Variants of a minibinder against a PTS EIIA type-2 domain-containing protein

The target is a PTS EIIA type-2 domain-containing protein from unclassified Candidatus Omnitrophota.

Target sequence: MKIMDFLSKKAIGADIKSTKKEDVIRELVDLLIASEEIDKKYRNKLIEQLMAREALGSTAIGQGVGIPHTKSECVNKLIAVFGLSQAGVDFDSLDGEKAYIFFLLIAPIDSAGPHLKALARISRLLKDKYFRDALRECKDEKSILKVIVQEDEKKI

Starting binder sequence: DFLRQVAEFKRQSLEEKARIMRRATKRNLHAHQGSNEEAAMDAITMVYRLFAAAGPDEIDRLVEAINEQYANPDAD

In silico complex, binder last:
């Protein structure tokens, strides 16, 4: 499974404005709506489901990375959105630092395994410091997409 | 509790982490078969915690453990 199998080229934000956990989750869901990946009528339900998952323990794994994720009946396929924050977000990260790089992931309730494989793929790539540094140096969505595609092609 | 669990996983050997990863993957597959959404999310959360605890040199082995379990869903 490749990141580009579930990440729309339109679902990339280079300049996340929010600095708090729930506000970033709202901003990322709004980007999914703007990219036409989800219907706006599901906005509040998806935000609630993502926040309910966060309450079980932060999805900010440390080293500037957050991977908010949930299962939802509001989607019929695995979808993701990418966001980059220059200022950083207070996301209750495991290492006590801010998070800058976000992959938000939503999977169907009835999806056997794709959710787990996508989370594994994202986690694998983001453990690479050079990939994280390259993403954080990007200033626009086109540069972010190029970095993701190049790294996604490099690893099986 | 989450931070404590991650710290515990960091102390385990790579093969112990891989074994736990296979069990979490198996639980996710079984929870889906039984339409148990809570159990499925718990299994995914455990997979995430293992990746959070993993060193950079451990990631590929843990991804392999996931793929092994998908190839043989009933394997222990």
């Amino acid at each position: 499974m490749k990141i580009m199998d579930f990440l729309s080229k339109k679902a990339i934000g280079a300049d996340i404005k929010s600095t708090k956990k729930e506000d970033v989750i709202r901003e990322l869901v709004d980007l999914l709506i703007a990219s036409e990946e989800i219907d706006k009528k599901y906005r509040n339900k998806l935000i609630e489901q993502l926040m309910a998952r966060e309450a079980l323990g932060s999805t900010a794994i440390g080293q500037g990375v957050g991977i908010p994720h949930t299962k939802s009946e509001c989607v019929n396929k695995l979808i993701a959105v990418f966001g980059l924050s220059q200022a950083g977000v207070d996301f209750d990260s495991l290492d006590g630092e801010k998070a800058y790089i976000f992959f938000l992931l939503i999977a169907p309730i009835d999806s056997a395994g794709p959710h787990l494989k996508a989370l594994a793929r994202i986690s694998r790539l983001l453990k690479d410091k050079y990939f994280r540094d390259a993403l954080r140096e990007c200033k626009d969505e086109k540069s972010i997409l190029k970095v993701i595609v190049q790294e996604d092609e490099k690893k099986i | 509790d989450f931070l404590r669990q991650v710290a515990e996983f960091k102390r385990q050997s790579l093969e112990e982490k891989a074994r736990i990863m296979r069990r979490a993957t198996k639980r996710n597959l079984h929870a889906h078969q039984g339409s148990n959404e809570e159990a499925a999310m718990d299994a995914i959360t455990m997979v995430y915690r293992l990746f959070a605890a993993a060193g950079p040199d451990e990631i590929d082995r843990l991804v392999e453990a996931i793929n092994e379990q998908y190839a043989n869903p009933d394997a222990d």

Every structure and binding effect described here is computed, not measured.

Does the binder mutation Asp42Arg improve predicted binding to the target?

Result: Yes, predicted binding improves. Position 42, in the binder's third helix, makes no lasting target contact as either aspartate or arginine, so direct contacts do not explain the gain. Elsewhere, binder Ile44 and Ile66 gain some packing, while binder Tyr48 and Tyr70 lose some. This variant becomes the working design, on which further mutations are made.

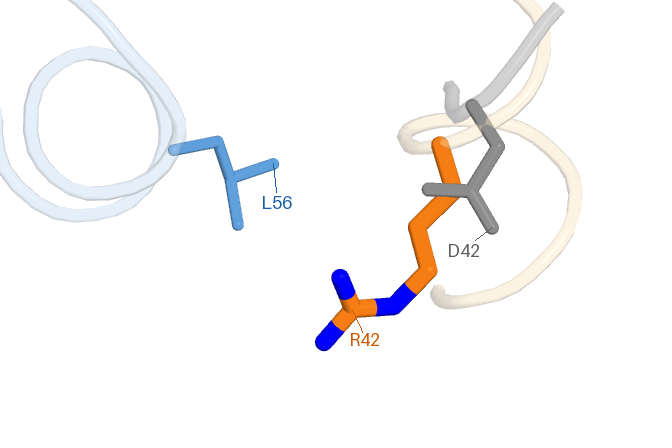
Asp42Arg near target Leu56, with the old side chain in gray, the new one in orange and the target residue in blue. Here and below, any dashes link polar atoms that lie close in one sampled model; the text goes by what most predictions agree on, which may be fewer bonds.

Does the Asn28Arg variant represent an improvement in modelled binding?

Result: No, a large predicted regression. Asn28, in the binder's second helix, only grazes target Lys71, Ala112 and Leu116. Arginine rests against the latter two but brings its positive charge close to that of Lys71, and repulsion probably outweighs the added packing. Asn28 stays.

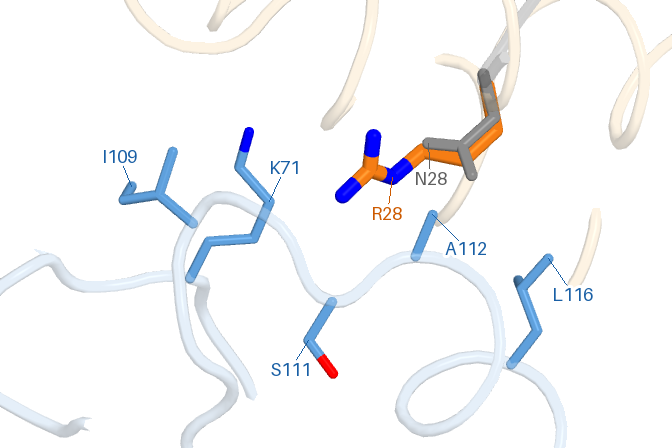
Asn28Arg with target Lys71, Ile109, Ser111, Ala112 and Leu116.

Can I order Thr45Tyr with Asp60Glu without expecting to lose binding?

Result: No, predicted binding drops sharply. In the working design, third-helix Thr45 hydrogen-bonds to target Arg53, and fourth-helix Asp60 forms a salt bridge with target Arg124. The variant cannot be placed reliably on the target, so its contacts are unknown. A bulky ring or a longer acid might upset these pairings, but neither mutation can be singled out. Both are dropped.

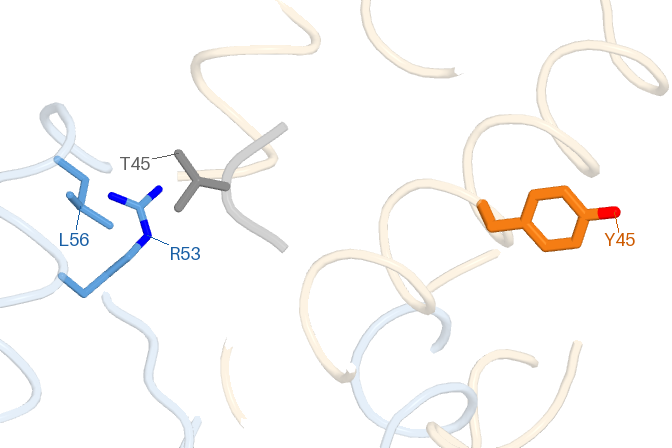
Thr45Tyr, overlaid on the working design's pose, with target Arg53 and Leu56.

Does Asn28Glu improve predicted binding?

Result: No, it is computed to be roughly neutral. Glutamate turns a glancing contact with target Lys71 into a salt bridge, while binder His32 loses its hydrogen bond to that lysine. Trading one partner for another may explain why the acid gains nothing, though it suits this spot better than arginine. The working design is unchanged.

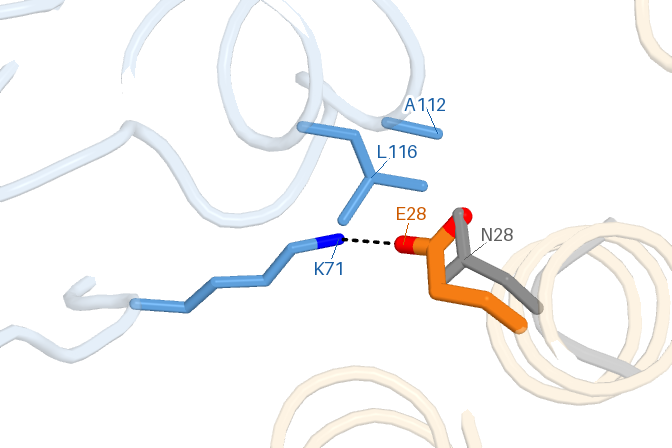
Asn28Glu with target Lys71, Ala112 and Leu116.

Does the Phe51Leu variant represent an improvement in computed binding?

Result: Yes, a large predicted improvement. Phe51, in the binder's third helix, lies against target Leu119, Ala120 and Ser123. Leucine gives up Leu119 but keeps the others, along with the backbone hydrogen bond to target Lys127. Binder Val63 gains contact with target Ala120 and Arg124, and binder Asn28 with target Leu116, though some contacts elsewhere lapse. The smaller side chain may let the binder settle better against this target helix. Leu51 is carried forward.

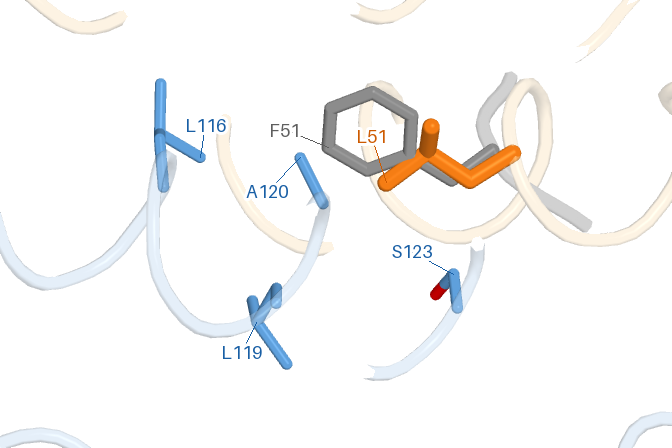
Phe51Leu with target Leu116, Leu119, Ala120 and Ser123.

Can I order Ile44Tyr without worrying about a predicted loss of binding?

Result: No, binding is expected to fall steeply. Ile44, midway along the binder's third helix, sits against target Lys71, His115 and Leu116. Tyrosine leaves Lys71, reaches target His69 and Leu119, and hydrogen-bonds to His115. However, binder His32, Glu37 and Met41 all lose contacts, suggesting that the ring displaces the neighboring interface. Ile44 stays.

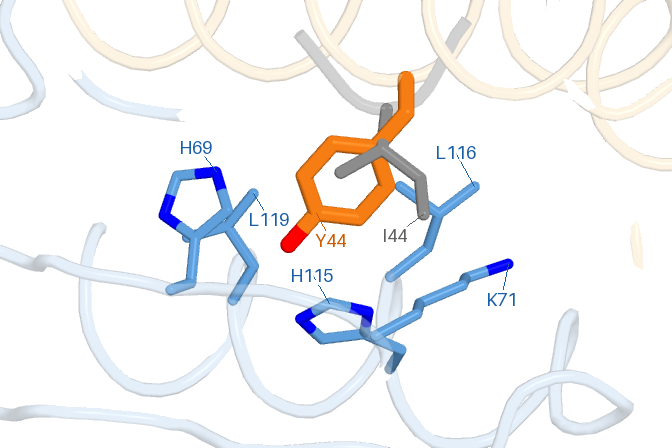
Ile44Tyr among target His69, Lys71, His115, Leu116 and Leu119.

Does Glu37Asp together with Ile59Phe improve modelled binding?

Result: No, it makes predicted binding much worse. The shorter acid in the binder's third helix nearly loses touch with target Ile109. In the fourth helix, phenylalanine adds target Ser123 to isoleucine's contacts with Arg124 and Lys127, while binder Leu51 loses both Ser123 and its backbone hydrogen bond to Lys127. The ring may crowd Leu51, although the two mutations' effects cannot be separated. Neither is kept.

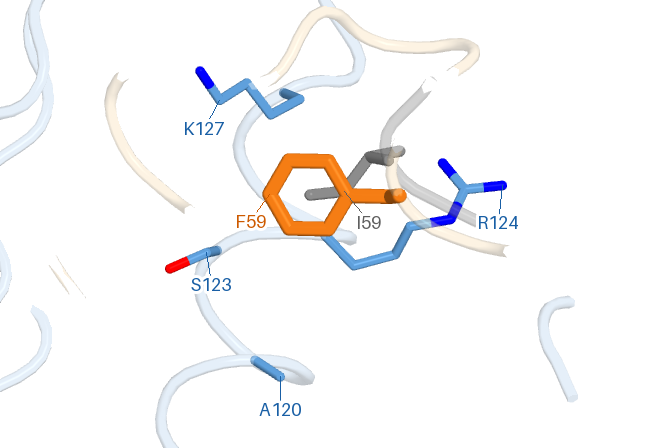
Ile59Phe with target Ala120, Ser123, Arg124 and Lys127.

Is the Arg49Tyr variant an improvement in predicted binding?

Result: Yes, a computed improvement. Arg49, in the binder's third helix, hydrogen-bonds to the backbone of target Leu56. Tyrosine instead bonds to the backbone of target Gly57 and Ser58, and nestles against them, Ile61 and Leu94. A ring tipped with a hydroxyl plausibly suits these loops, which offer both nonpolar surface and backbone partners. Tyr49 joins the working design.

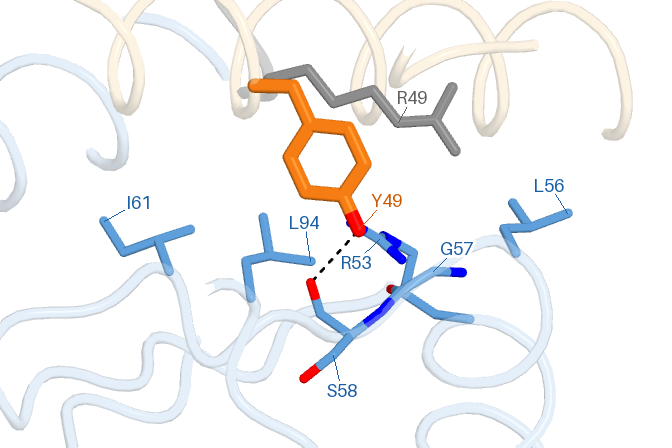
Arg49Tyr with target Leu56, Gly57, Ser58, Ile61 and Leu94.

Can I order Ile59Val without expecting to lose binding?

Result: No, binding is predicted to drop. Valine touches target Arg124 and Lys127 just as isoleucine does, so the contacts do not explain the loss. Being one carbon smaller, it may cover the nonpolar stems of those side chains less fully. Ile59 stays.

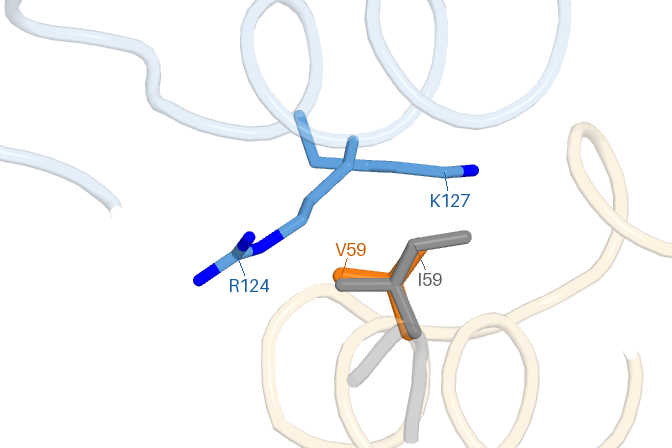
Ile59Val beside target Arg124 and Lys127.

Does Ile66Leu improve computed binding?

Result: No, the prediction is roughly neutral. Ile66, in the binder's fourth helix, only brushes target Ala120, whereas leucine leans on target Leu116 and Lys117. Meanwhile binder Tyr49 loses target Ile61 and binder Val63 loses target Arg124, so gains and losses may cancel. The mutation is not kept.

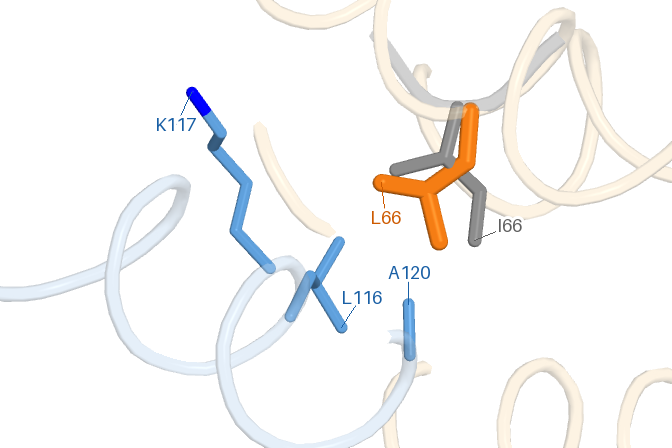
Ile66Leu with target Leu116, Lys117 and Ala120.

Does the variant with Pro56Tyr and Ile59Tyr represent an improvement in modelled binding?

Result: No, a predicted regression. Pro56, in a binder loop, skims target Lys127; its replacement meets target Arg124 and hydrogen-bonds to Lys155. Binder Tyr59 keeps isoleucine's partners and spreads onto target Ala120 and Ser123. As in the Phe59 variant, binder Leu51 loses Ser123 and its bond to Lys127. This again suggests crowding by a ring at 59, though neither variant isolates it. Both mutations are dropped.

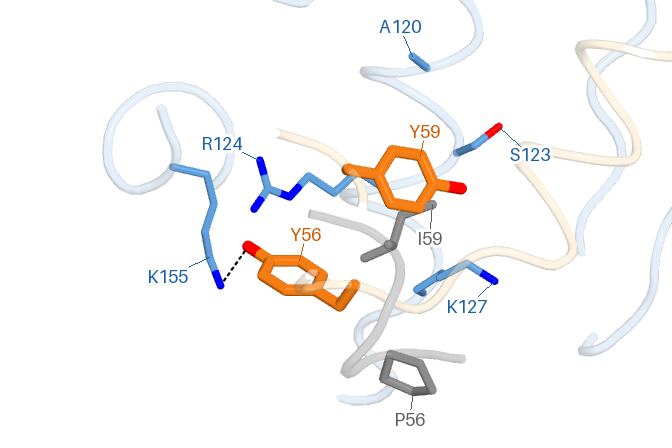
Pro56Tyr and Ile59Tyr with target Ala120, Ser123, Arg124, Lys127 and Lys155.

Can I order Asn28Ala without worrying about a predicted loss of binding?

Result: Yes, predicted binding holds steady. Asparagine now rests on target Leu116, and alanine does the same, so the amide appears dispensable. With nothing gained, the working design keeps Asn28.

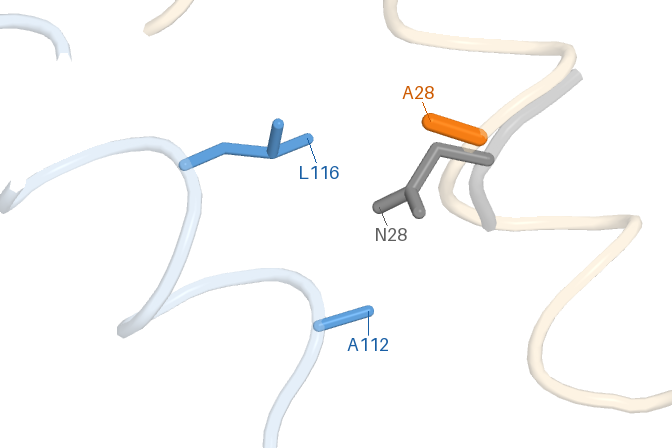
Asn28Ala beside target Ala112 and Leu116.

Does Asn28Ala combined with Glu37Ser improve predicted binding?

Result: No, the pair is modelled as roughly neutral. Alanine again preserves the contact with target Leu116, while serine gives up glutamate's contact with target Ile109. That contact seems either minor or offset by shifts elsewhere, such as a hydrogen bond from binder His32 to the Ile109 backbone. Neither mutation is carried forward.

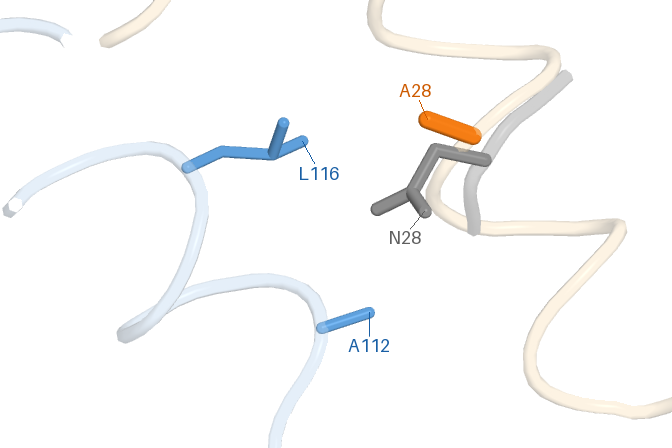
Asn28Ala in the double variant, with target Ala112 and Leu116.

Does the Ala53Gly variant represent an improvement in computed binding?

Result: No, a severe predicted regression. Ala53, at the end of the binder's third helix, hardly reaches target Lys127, and the glycine variant yields no trustworthy bound arrangement, so contacts offer little explanation. Glycine's flexibility may loosen the stretch where the backbone of binder Leu51, Ala52 and Ala54 hydrogen-bonds to Lys127. Ala53 stays.

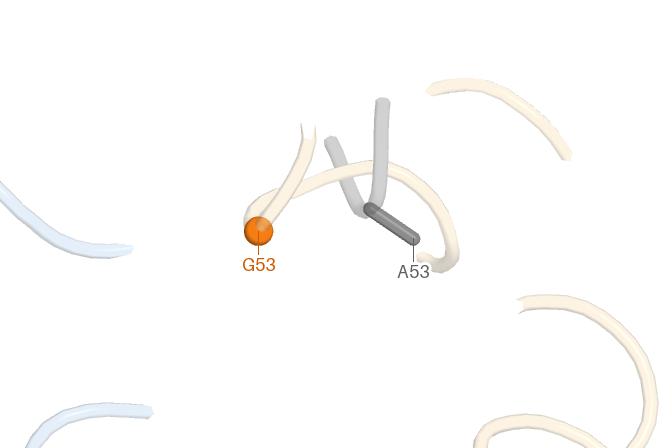
Ala53Gly, overlaid on the working design's pose, with no target residue near enough to draw.

Can I order His32Ser with Tyr70Ile without expecting to lose binding?

Result: Yes, binding is predicted to improve. His32, in the binder's second helix, hydrogen-bonds to target Lys71 and touches Asp110 and Ala112; serine makes only faint contact. In the fourth helix, isoleucine keeps tyrosine's contacts with target Gly113 and Lys117 and adds Leu116. Binder Leu29 also gains target Ala112 and Leu116, and binder Ile44 gains Leu119. The smaller residues may allow closer nonpolar packing around Leu116, but the credit belongs to the pair. Both enter the working design.

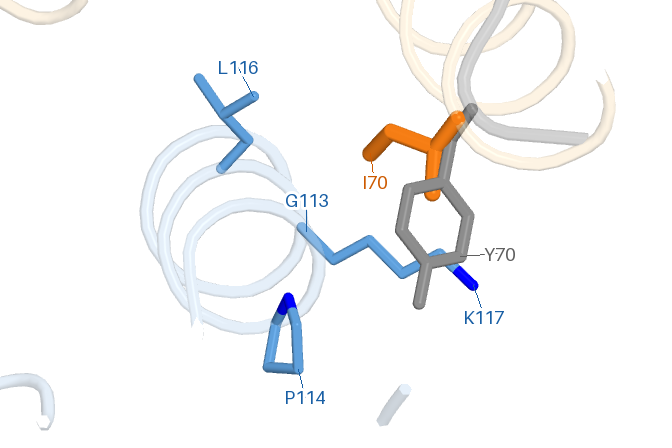
Tyr70Ile with target Gly113, Pro114, Leu116 and Lys117.

Does Ile66Leu improve predicted binding in this updated working design?

Result: No, it is again computed to be about neutral. Leucine firms up isoleucine's light contacts with target Leu116 and Ala120. Binder Tyr48, however, loses target Leu119 and its hydrogen bond to the backbone of target Ile67, which may offset the gain. Ile66 stays.

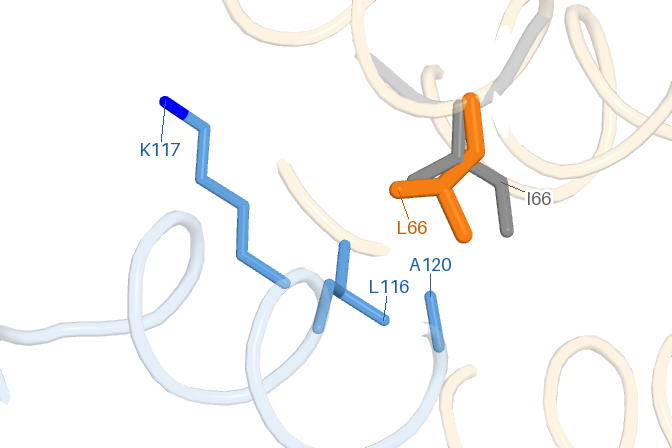
Ile66Leu in the updated design, with target Leu116, Lys117 and Ala120.

Is the Val63Leu variant an improvement in modelled binding?

Result: No; predicted binding is neither better nor worse. Val63, in the binder's fourth helix, touches target Ala120, and the longer leucine also reaches Arg124. The site appears to accommodate either nonpolar side chain, and Val63 stays.

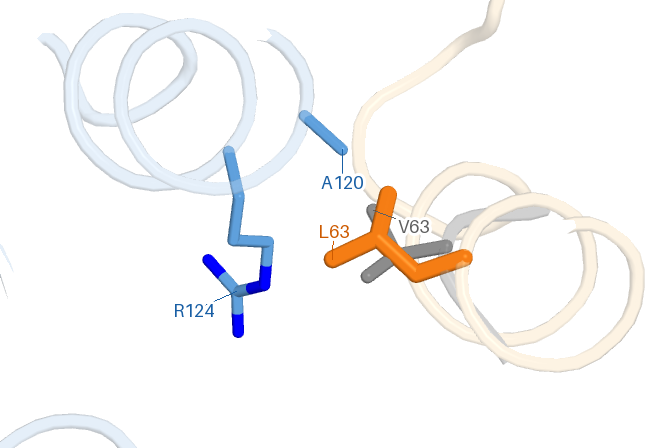
Val63Leu beside target Ala120 and Arg124.

The best design overall carries Asp42Arg, Phe51Leu, Arg49Tyr, His32Ser and Tyr70Ile, and its predicted binding is far better than the starting binder's.

Final binder sequence: DFLRQVAEFKRQSLEEKARIMRRATKRNLHASQGSNEEAAMRAITMVYYLLAAAGPDEIDRLVEAINEQIANPDAD

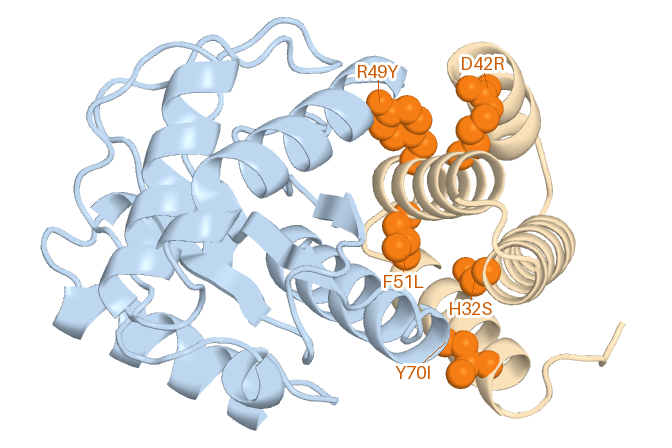
The final complex, with the target in pale blue, the binder in pale orange and side chains that differ from the start as orange spheres.

The predictions favor a binder that covers the target helix from Ala112 to Lys127 with medium-sized aliphatic side chains: Ile44, Leu51 and Ile59, supported by Leu29, Val47, Val63 and Ile70, the last tested only alongside Ser32. Against the target loops around Gly57 to Ile67, they favor binder tyrosines at 48 and 49, which combine packing with hydrogen bonds to the target backbone. The best design also retains binder Thr45 against target Arg53, binder Asp60 against target Arg124, and backbone bonds to target Lys127. Arginine is preferred to aspartate at binder position 42, for unclear reasons.

In the binder, the predictions tolerate alanine or glutamate at 28 and leucine at 63 or 66. They disfavor arginine at 28, tyrosine at 44, phenylalanine at 51, glycine at 53, valine at 59, the Thr45Tyr and Asp60Glu pair and, less certainly, aromatic rings at 59.